# Designing a minibinder against proteasome regulatory subunit 9

The target is 26S proteasome non-ATPase regulatory subunit 9 from Neoptera, or possibly one domain of it.

Target sequence: METDDVVSRESVMTLIHEKDKIEDEIKQMKTILENNNIGMNEPLVDDNGFPRSDIDVYQVRHARHRIICLQNDHKKLMKEIENALHALHAQEQHVNGSSSSGVSTSFEHTEPIGRINFVSPNSPAADAGVLEGDIVVEFGSVNASNFKSLQDIGNIVQHSVGRSIAVRVKREGKFIRLSLTPCQWSGRGLLGCNILPWESVER

The starting binder, a three-helix protein of 72 residues: SNLSRRERRRRIFERGFDLLGDFYERFTERVEARGLTVGDAWPALMREGFALARRLELTDREADYVVMNAFL

Co-folded model of the target and the binder:
Amino acid sequence: METDDVVSRESVMTLIHEKDKIEDEIKQMKTILENNNIGMNEPLVDDNGFPRSDIDVYQVRHARHRIICLQNDHKKLMKEIENALHALHAQEQHVNGSSSSGVSTSFEHTEPIGRINFVSPNSPAADAGVLEGDIVVEFGSVNASNFKSLQDIGNIVQHSVGRSIAVRVKREGKFIRLSLTPCQWSGRGLLGCNILPWESVER
Amino acid sequence: SNLSRRERRRRIFERGFDLLGDFYERFTERVEARGLTVGDAWPALMREGFALARRLELTDREADYVVMNAFL
Repeated sequence: METDDVVSRESVMTLIHEKDKIEDEIKQMKTILENNNIGMNEPLVDDNGFPRSDIDVYQVRHARHRIICLQNDHKKLMKEIENALHALHAQEQHVNGSSSSGVSTSFEHTEPIGRINFVSPNSPAADAGVLEGDIVVEFGSVNASNFKSLQDIGNIVQHSVGRSIAVRVKREGKFIRLSLTPCQWSGRGLLGCNILPWESVER
Repeated sequence: SNLSRRERRRRIFERGFDLLGDFYERFTERVEARGLTVGDAWPALMREGFALARRLELTDREADYVVMNAFL
């Protein structure tokens, strides 16, 4: 049993691991900027006011925003680690299969409603195990029989902040059930992923 | 400039993501300054986001994609 007042070596090492993940994410986001040959402050539009054709504007904007948020999180986490190490030092001077695989006979929706185009690292979507390329077949109560637009997903999300939503995706030919909890996090939005609505083959 | 229809639509999309992303950041700052969360103000976020998207040459479907993916 662990209480809020007790600091362990494991809890400090967990914080340090989180710091390392933030640093790795900053590096990943900076690589995105390097791949687009752009930094944090260059304009995203050309001289005519159009988005530059030599960059992926959405990806660059996301990376820039994410870097700022991660740097702020890193600063806060470094202070948390400092406090935890101080507390651990003081404390040591005083001297401690089932999920279930139940078979359902009810109809399961298999028709797609969207595809995941992008997942922000350490987002609620990433924490739930959502991956780029996943084909969403169910998102809470939303499925192909009632899906009209991404606003249907947004409505479920805004009513479910802090609560898990059952999401079912098709990945590599298999259906996978994920539990996604929308929440405030260090990045933008409540999920941290992009969803492309499923559509007929474009002609 | 005389861009192809496909390239012009793509550039409008990308400009739309940029504008809505900036709006989301400013919206979040205003909401948090009043002691609220984005979830608390979701209807206003949707209303103002789609109003901004309508100032662009987006179809309703394109606006839905751009707005929702900028905010989710």

The site on the target combines a helix carrying L150, Q151, G154, V157 and Q158, a loop spanning R188 to G192, and strand residues N117 and C193 to P197. All structures here are modeled, so read every effect on binding as a prediction, not a measurement. Each design makes swaps in the baseline, the best binder so far, and is compared with it.

1. What does G49→A do in the binder's second helix? The design ranks lower and is set aside. Glycine here has no steady contact with the target, yet with alanine the binder cannot be placed reliably. The added methyl group may crowd the binder's own fold, but the contacts offer no explanation.

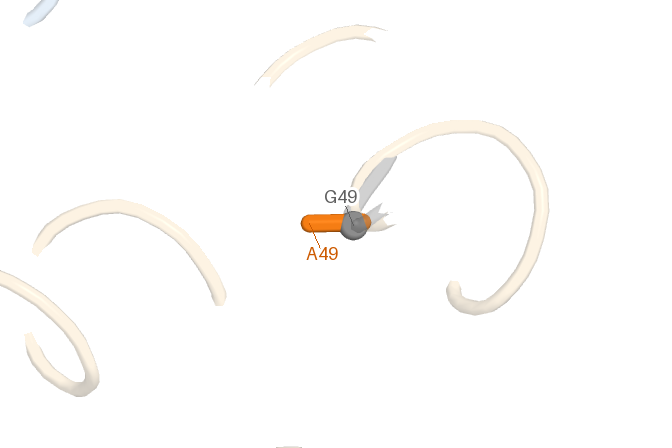
G49→A laid onto the earlier pose, with the old side chain gray and the new one orange; target residues, blue when present, are too distant to draw. The close-ups each come from a single predicted structure, whose polar contacts are dashed; the text goes by what most predictions agree on, which may be fewer bonds.

2. What about I12→L + G21→I + E32→R in the first helix, together with G39→A in the second? This is a predicted gain and becomes the baseline. I21 rests against target R188, which glycine only grazes, and A39 trades a faint touch on target Q158 for packing on V161. Position 12 stays out of contact, and position 32 still just brushes target Q184. The pose shifts, and the backbones of binder N69 and A70 gain hydrogen bonds to target R188. Replacing the glycines plausibly adds packing surface and steadies the helices, though no single swap can take the credit.

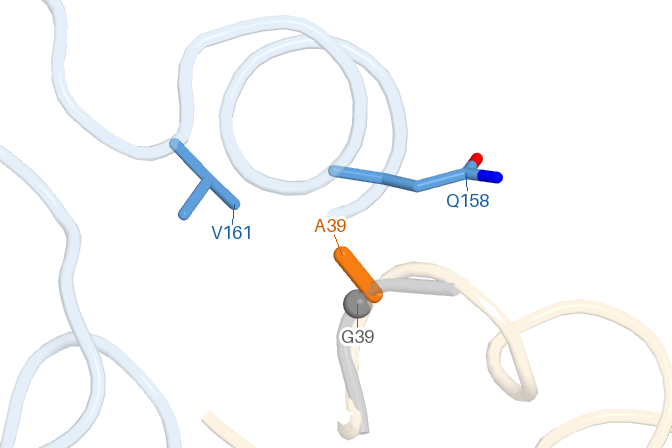
G39→A with target Q158 and V161, the old binder overlaid on the new pose.

3. How does the binder fare with Y65→K + L72→F, in its third helix and at its tip? It ranks far lower, with no trustworthy pose. In the baseline, Y65 lies against target L196 and P197, while L72 packs against target V157 and L191 and pairs its backbone with that of L190, L191 and G192. Lysine may suit the nonpolar patch poorly, or phenylalanine may be too bulky for the leucine's place.

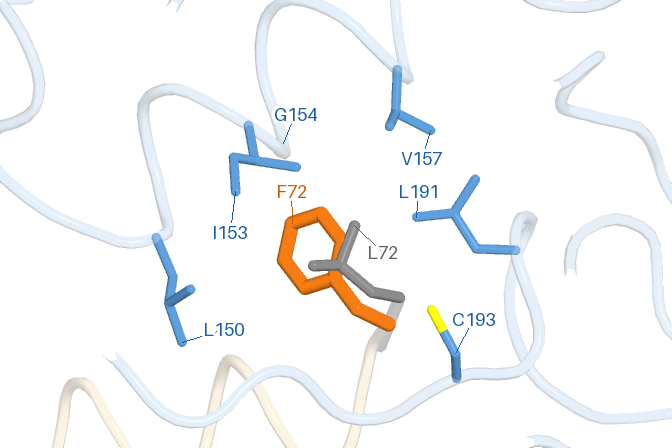
L72→F on the earlier pose, among target L150, I153, G154, V157, L191 and C193.

4. What follows from F17→M + D64→N, in the first and third helices? The pair is expected to reduce affinity. Position 17 loses a glancing touch on target N194. D64 packs against target S149 and L150 and hydrogen bonds to Q151 and the L150 backbone, whereas N64, in a shifted pose, keeps only Q151 as a partner. A neutral amide probably accepts a backbone hydrogen bond less well than a carboxylate does, although the methionine may also contribute.

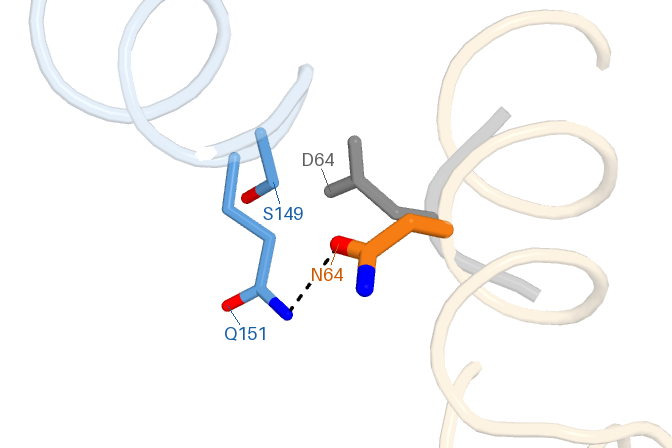
D64→N with target S149 and Q151, the old binder overlaid on the new pose.

5. And L45→Y alone, in the second helix? The calculation favors it, and it is carried forward. Neither residue touches the target steadily, so the effect seems indirect. As the binder resettles, its M46 meets target Q151 and its F71 meets target G154 and V157. That packing may outweigh what is lost: the hydrogen bond from binder Y24 to the target's G189 backbone, and the contact of binder W42 with target L190.

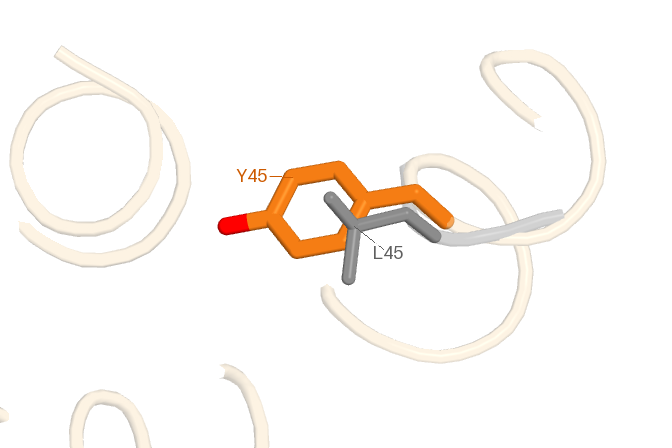
L45→Y in the new pose, with no target residue near enough to draw.

6. Where does Y24→M + L36→E, in the first helix and the following loop, leave the design? At a large predicted loss. Y24 lies against target R188, but methionine finds no lasting partner, and position 36 has none before or after. The pose moves, bringing binder V38 onto target Q158, V161 and L190, while binder D64 loses a hydrogen bond to target S149. An aromatic face suits arginine, so losing the ring is a plausible cause, though the new loop charge may also matter.

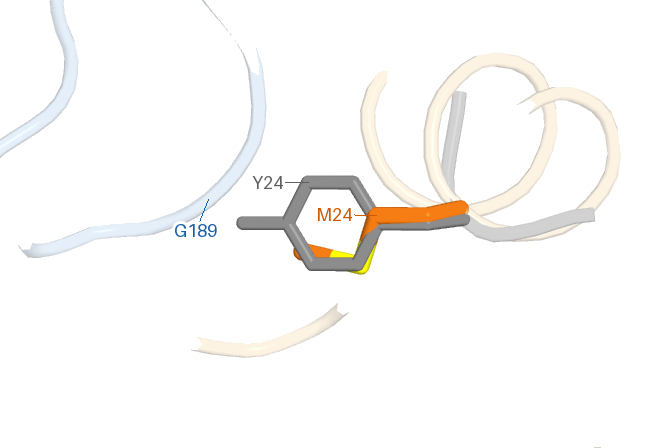
Y24→M near target G189, the old binder overlaid on the new pose.

7. What happens with L36→R + D64→L? It is strongly disfavored by the calculation. Loop position 36 again makes no steady contact. In this baseline, D64 hydrogen bonds to target S149 and the backbones of L150 and Q151, whereas leucine only skims S149 and Q151. The pose shifts, and binder F50 comes away from target Q151. Leucine's side chain cannot form hydrogen bonds, which likely accounts for much of the loss.

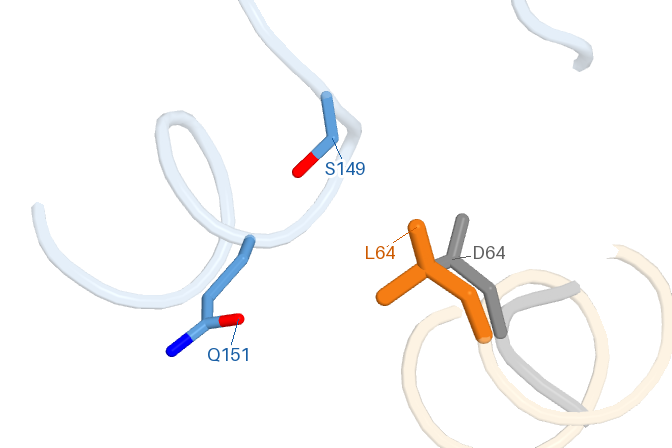
D64→L with target S149 and Q151, the old binder overlaid on the new pose.

8. What does E57→G do in the loop before the third helix? It is predicted to be beneficial and joins the baseline. The pose shifts, but neither residue has a steady target partner, so the contacts do not explain the result. Glycine may simply let the loop turn more easily.

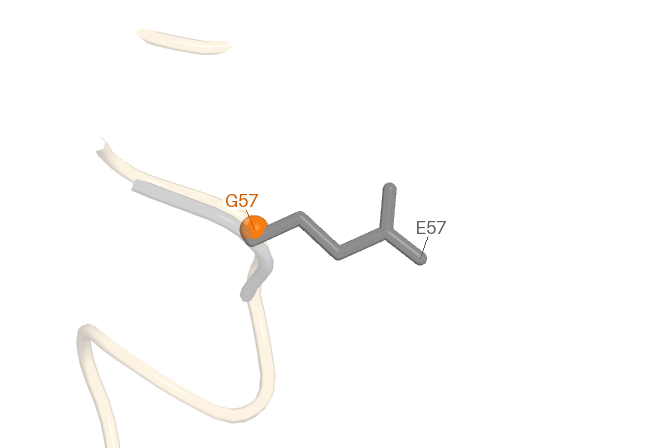
E57→G in the new pose, with no target residue near enough to draw.

9. How about R9→Y, early in the first helix? This design ranks lower, so arginine stays. Position 9 is off the interface either way. In the altered pose, binder Y24 regains its hydrogen bond to the target's G189 backbone and binder T37 meets target Q184. These additions leave the loss unexplained, and show that new contacts need not mean a better design.

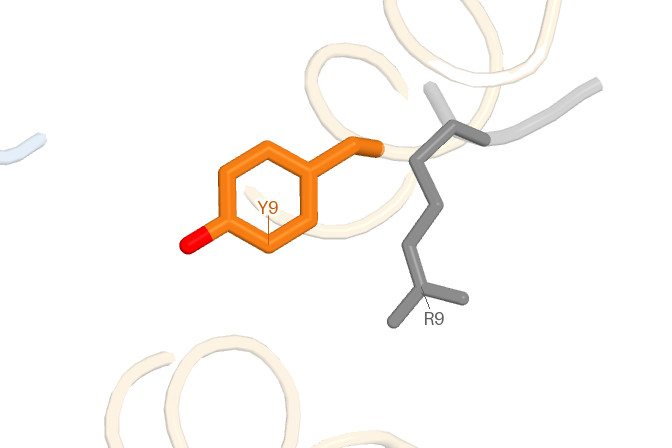
R9→Y in the new pose, with no target residue near enough to draw.

10. What comes of D64→E + L72→E? The pair is expected to reduce affinity sharply, and no dependable pose emerges. Baseline D64 bonds to the target's L150 backbone, and L72 nestles among target I153, V157, L191 and I195. Burying a charge in that nonpolar pocket should be costly, and glutamate at 64 may overreach despite keeping its charge. The two effects cannot be separated here.

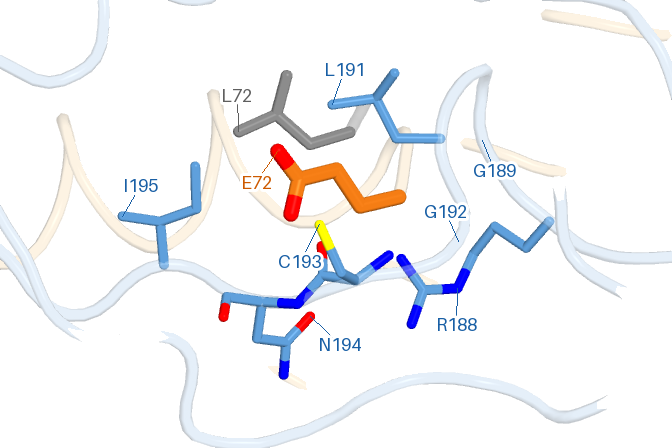
L72→E on the earlier pose, with target R188, G189 and L191 through I195.

11. What of F13→I + A39→Y + W42→G + R61→Q, spread over all three helices? It ranks far lower. Position 13 loses its contact with the target's F50, and position 39 moves from target Q158 to V161. W42 covers target G154 and Q158, while glycine scarcely reaches Q158. In the shifted pose, binder M46 and F71 lose packing on target Q151 and G154, respectively, despite some gains elsewhere. Glutamine removes a like-charge pairing of binder R61 with the target's own R61, but any relief is outweighed. The missing tryptophan ring is a reasonable suspect, though it is not tested alone.

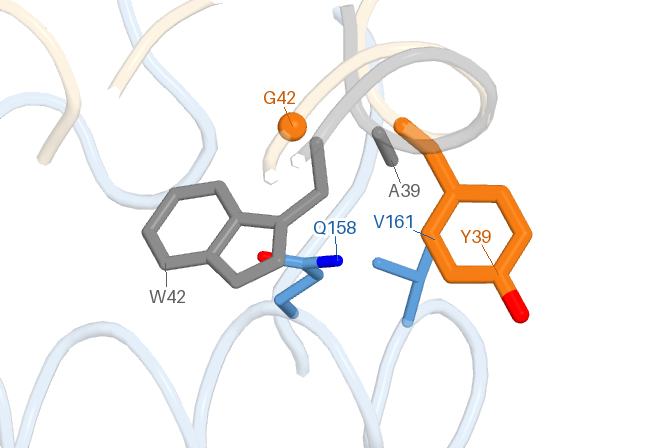
A39→Y + W42→G with target Q158 and V161, the old binder overlaid on the new pose.

12. How does R9→F + R61→Y + N69→Q + L72→Y compare? It is predicted to be strongly deleterious, and the binder's placement becomes uncertain. In the baseline, R9 has no steady partner and R61 faces a like charge, but N69, in the third helix, packs against target N194 and hydrogen bonds with R188 and the I195 backbone. A longer amide could spoil that geometry, and tyrosine at 72 could overfill the leucine's pocket.

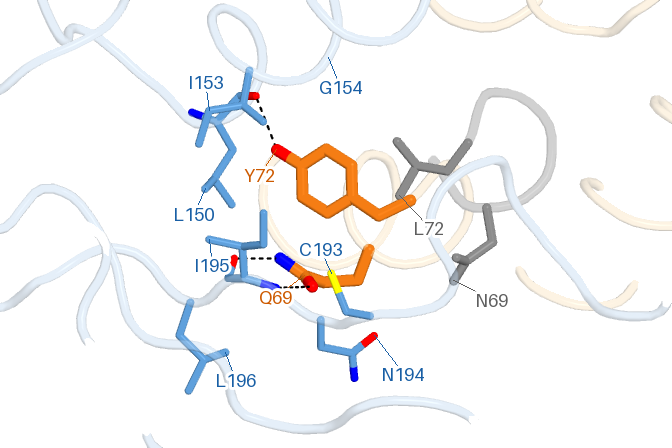
L72→Y + N69→Q with target L150, I153, G154 and C193 through L196.

13. And R11→P + R61→M + Y65→V + L72→R? The result is a large predicted loss, without a reliable pose to inspect. R11 has no steady target contact, but proline may disrupt the first helix. Methionine removes the charge at 61, valine cannot reproduce the hydrogen bond from Y65 to target N117, and arginine brings a charge to the nonpolar site of L72. Several of these swaps could share the blame.

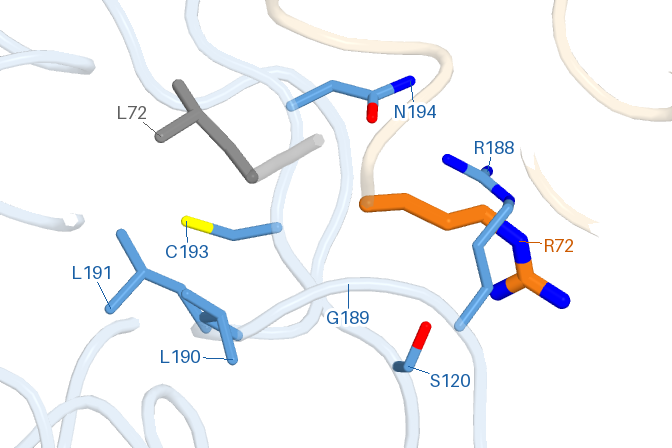
L72→R on the earlier pose, with target S120, R188 through L191, C193 and N194.

14. What does D64→W do by itself? The calculation strongly disfavors it and finds no convincing pose. Aspartate sits against target L150 and bonds to its backbone, and a bulky indole probably can neither fit there nor accept that bond. This swap isolates position 64, in keeping with the losses in designs carrying asparagine, leucine or glutamate there.

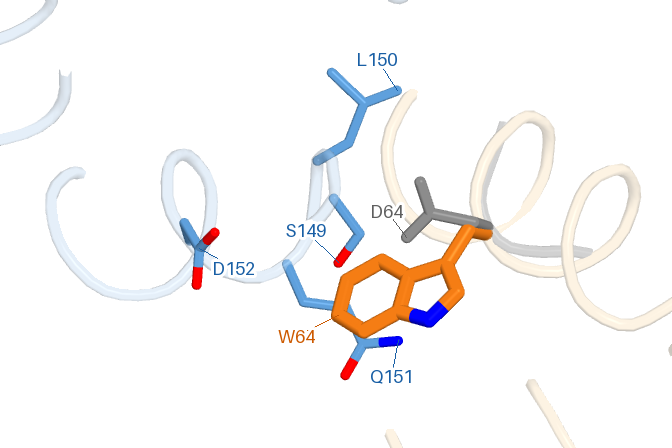
D64→W on the earlier pose, with target S149, L150, Q151 and D152.

15. What is the effect of L20→I + D60→P, in the first and third helices? The pair is expected to enhance affinity and becomes the baseline. Neither position contacts the target steadily, before or after. Elsewhere, binder W42 gains a hydrogen bond to target N155, and binder D64 loses its packing on target L150 while keeping the backbone bond. Proline often suits the start of a helix, where position 60 lies, but either swap could be responsible.

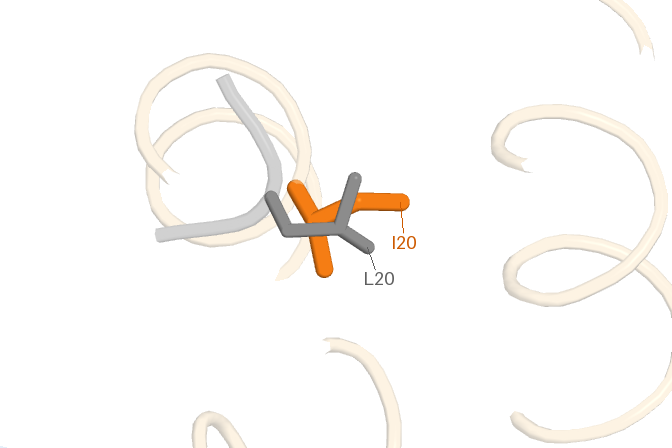
L20→I, with no target residue near enough to draw.

The best design overall ranks far higher than the start and has a confidently predicted interface. It carries I12→L + L20→I + G21→I + E32→R + G39→A + L45→Y + E57→G + D60→P.

Its sequence: SNLSRRERRRRLFERGFDLIIDFYERFTERVRARGLTVADAWPAYMREGFALARRLGLTPREADYVVMNAFL

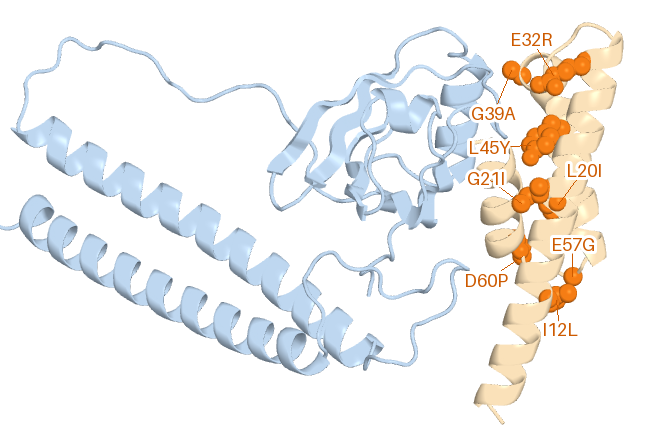
The final complex, with the target pale blue, the binder pale orange and side chains that differ from the start as orange spheres.

So what does this target want from a binder? The predictions favor a closely fitted third helix and tip. Aspartate at 64 bonds to target Q151 and the L150 backbone, and leucine at 72 fills the pocket of target I153, V157, L191 and I195 while its backbone pairs with the neighboring loop. Between them, binder Y65 and N69 offer a ring and a short amide to the target's strands, and binder M68 and F71 lay nonpolar surface on its helix.

Around that core, the favored designs set binder I21 and Y24 against target R188, and binder A39, W42, M46 and F50 along the target's helix. The predictions also reward some swaps outside the interface, such as tyrosine at 45 and glycine at 57, but disfavor alanine at 49 and tyrosine at 9. They argue against replacing D64 and, on the evidence of combined swaps only, against a charge or an aromatic ring at 72, a longer amide at 69, or removing the rings at 24, 42 and 65.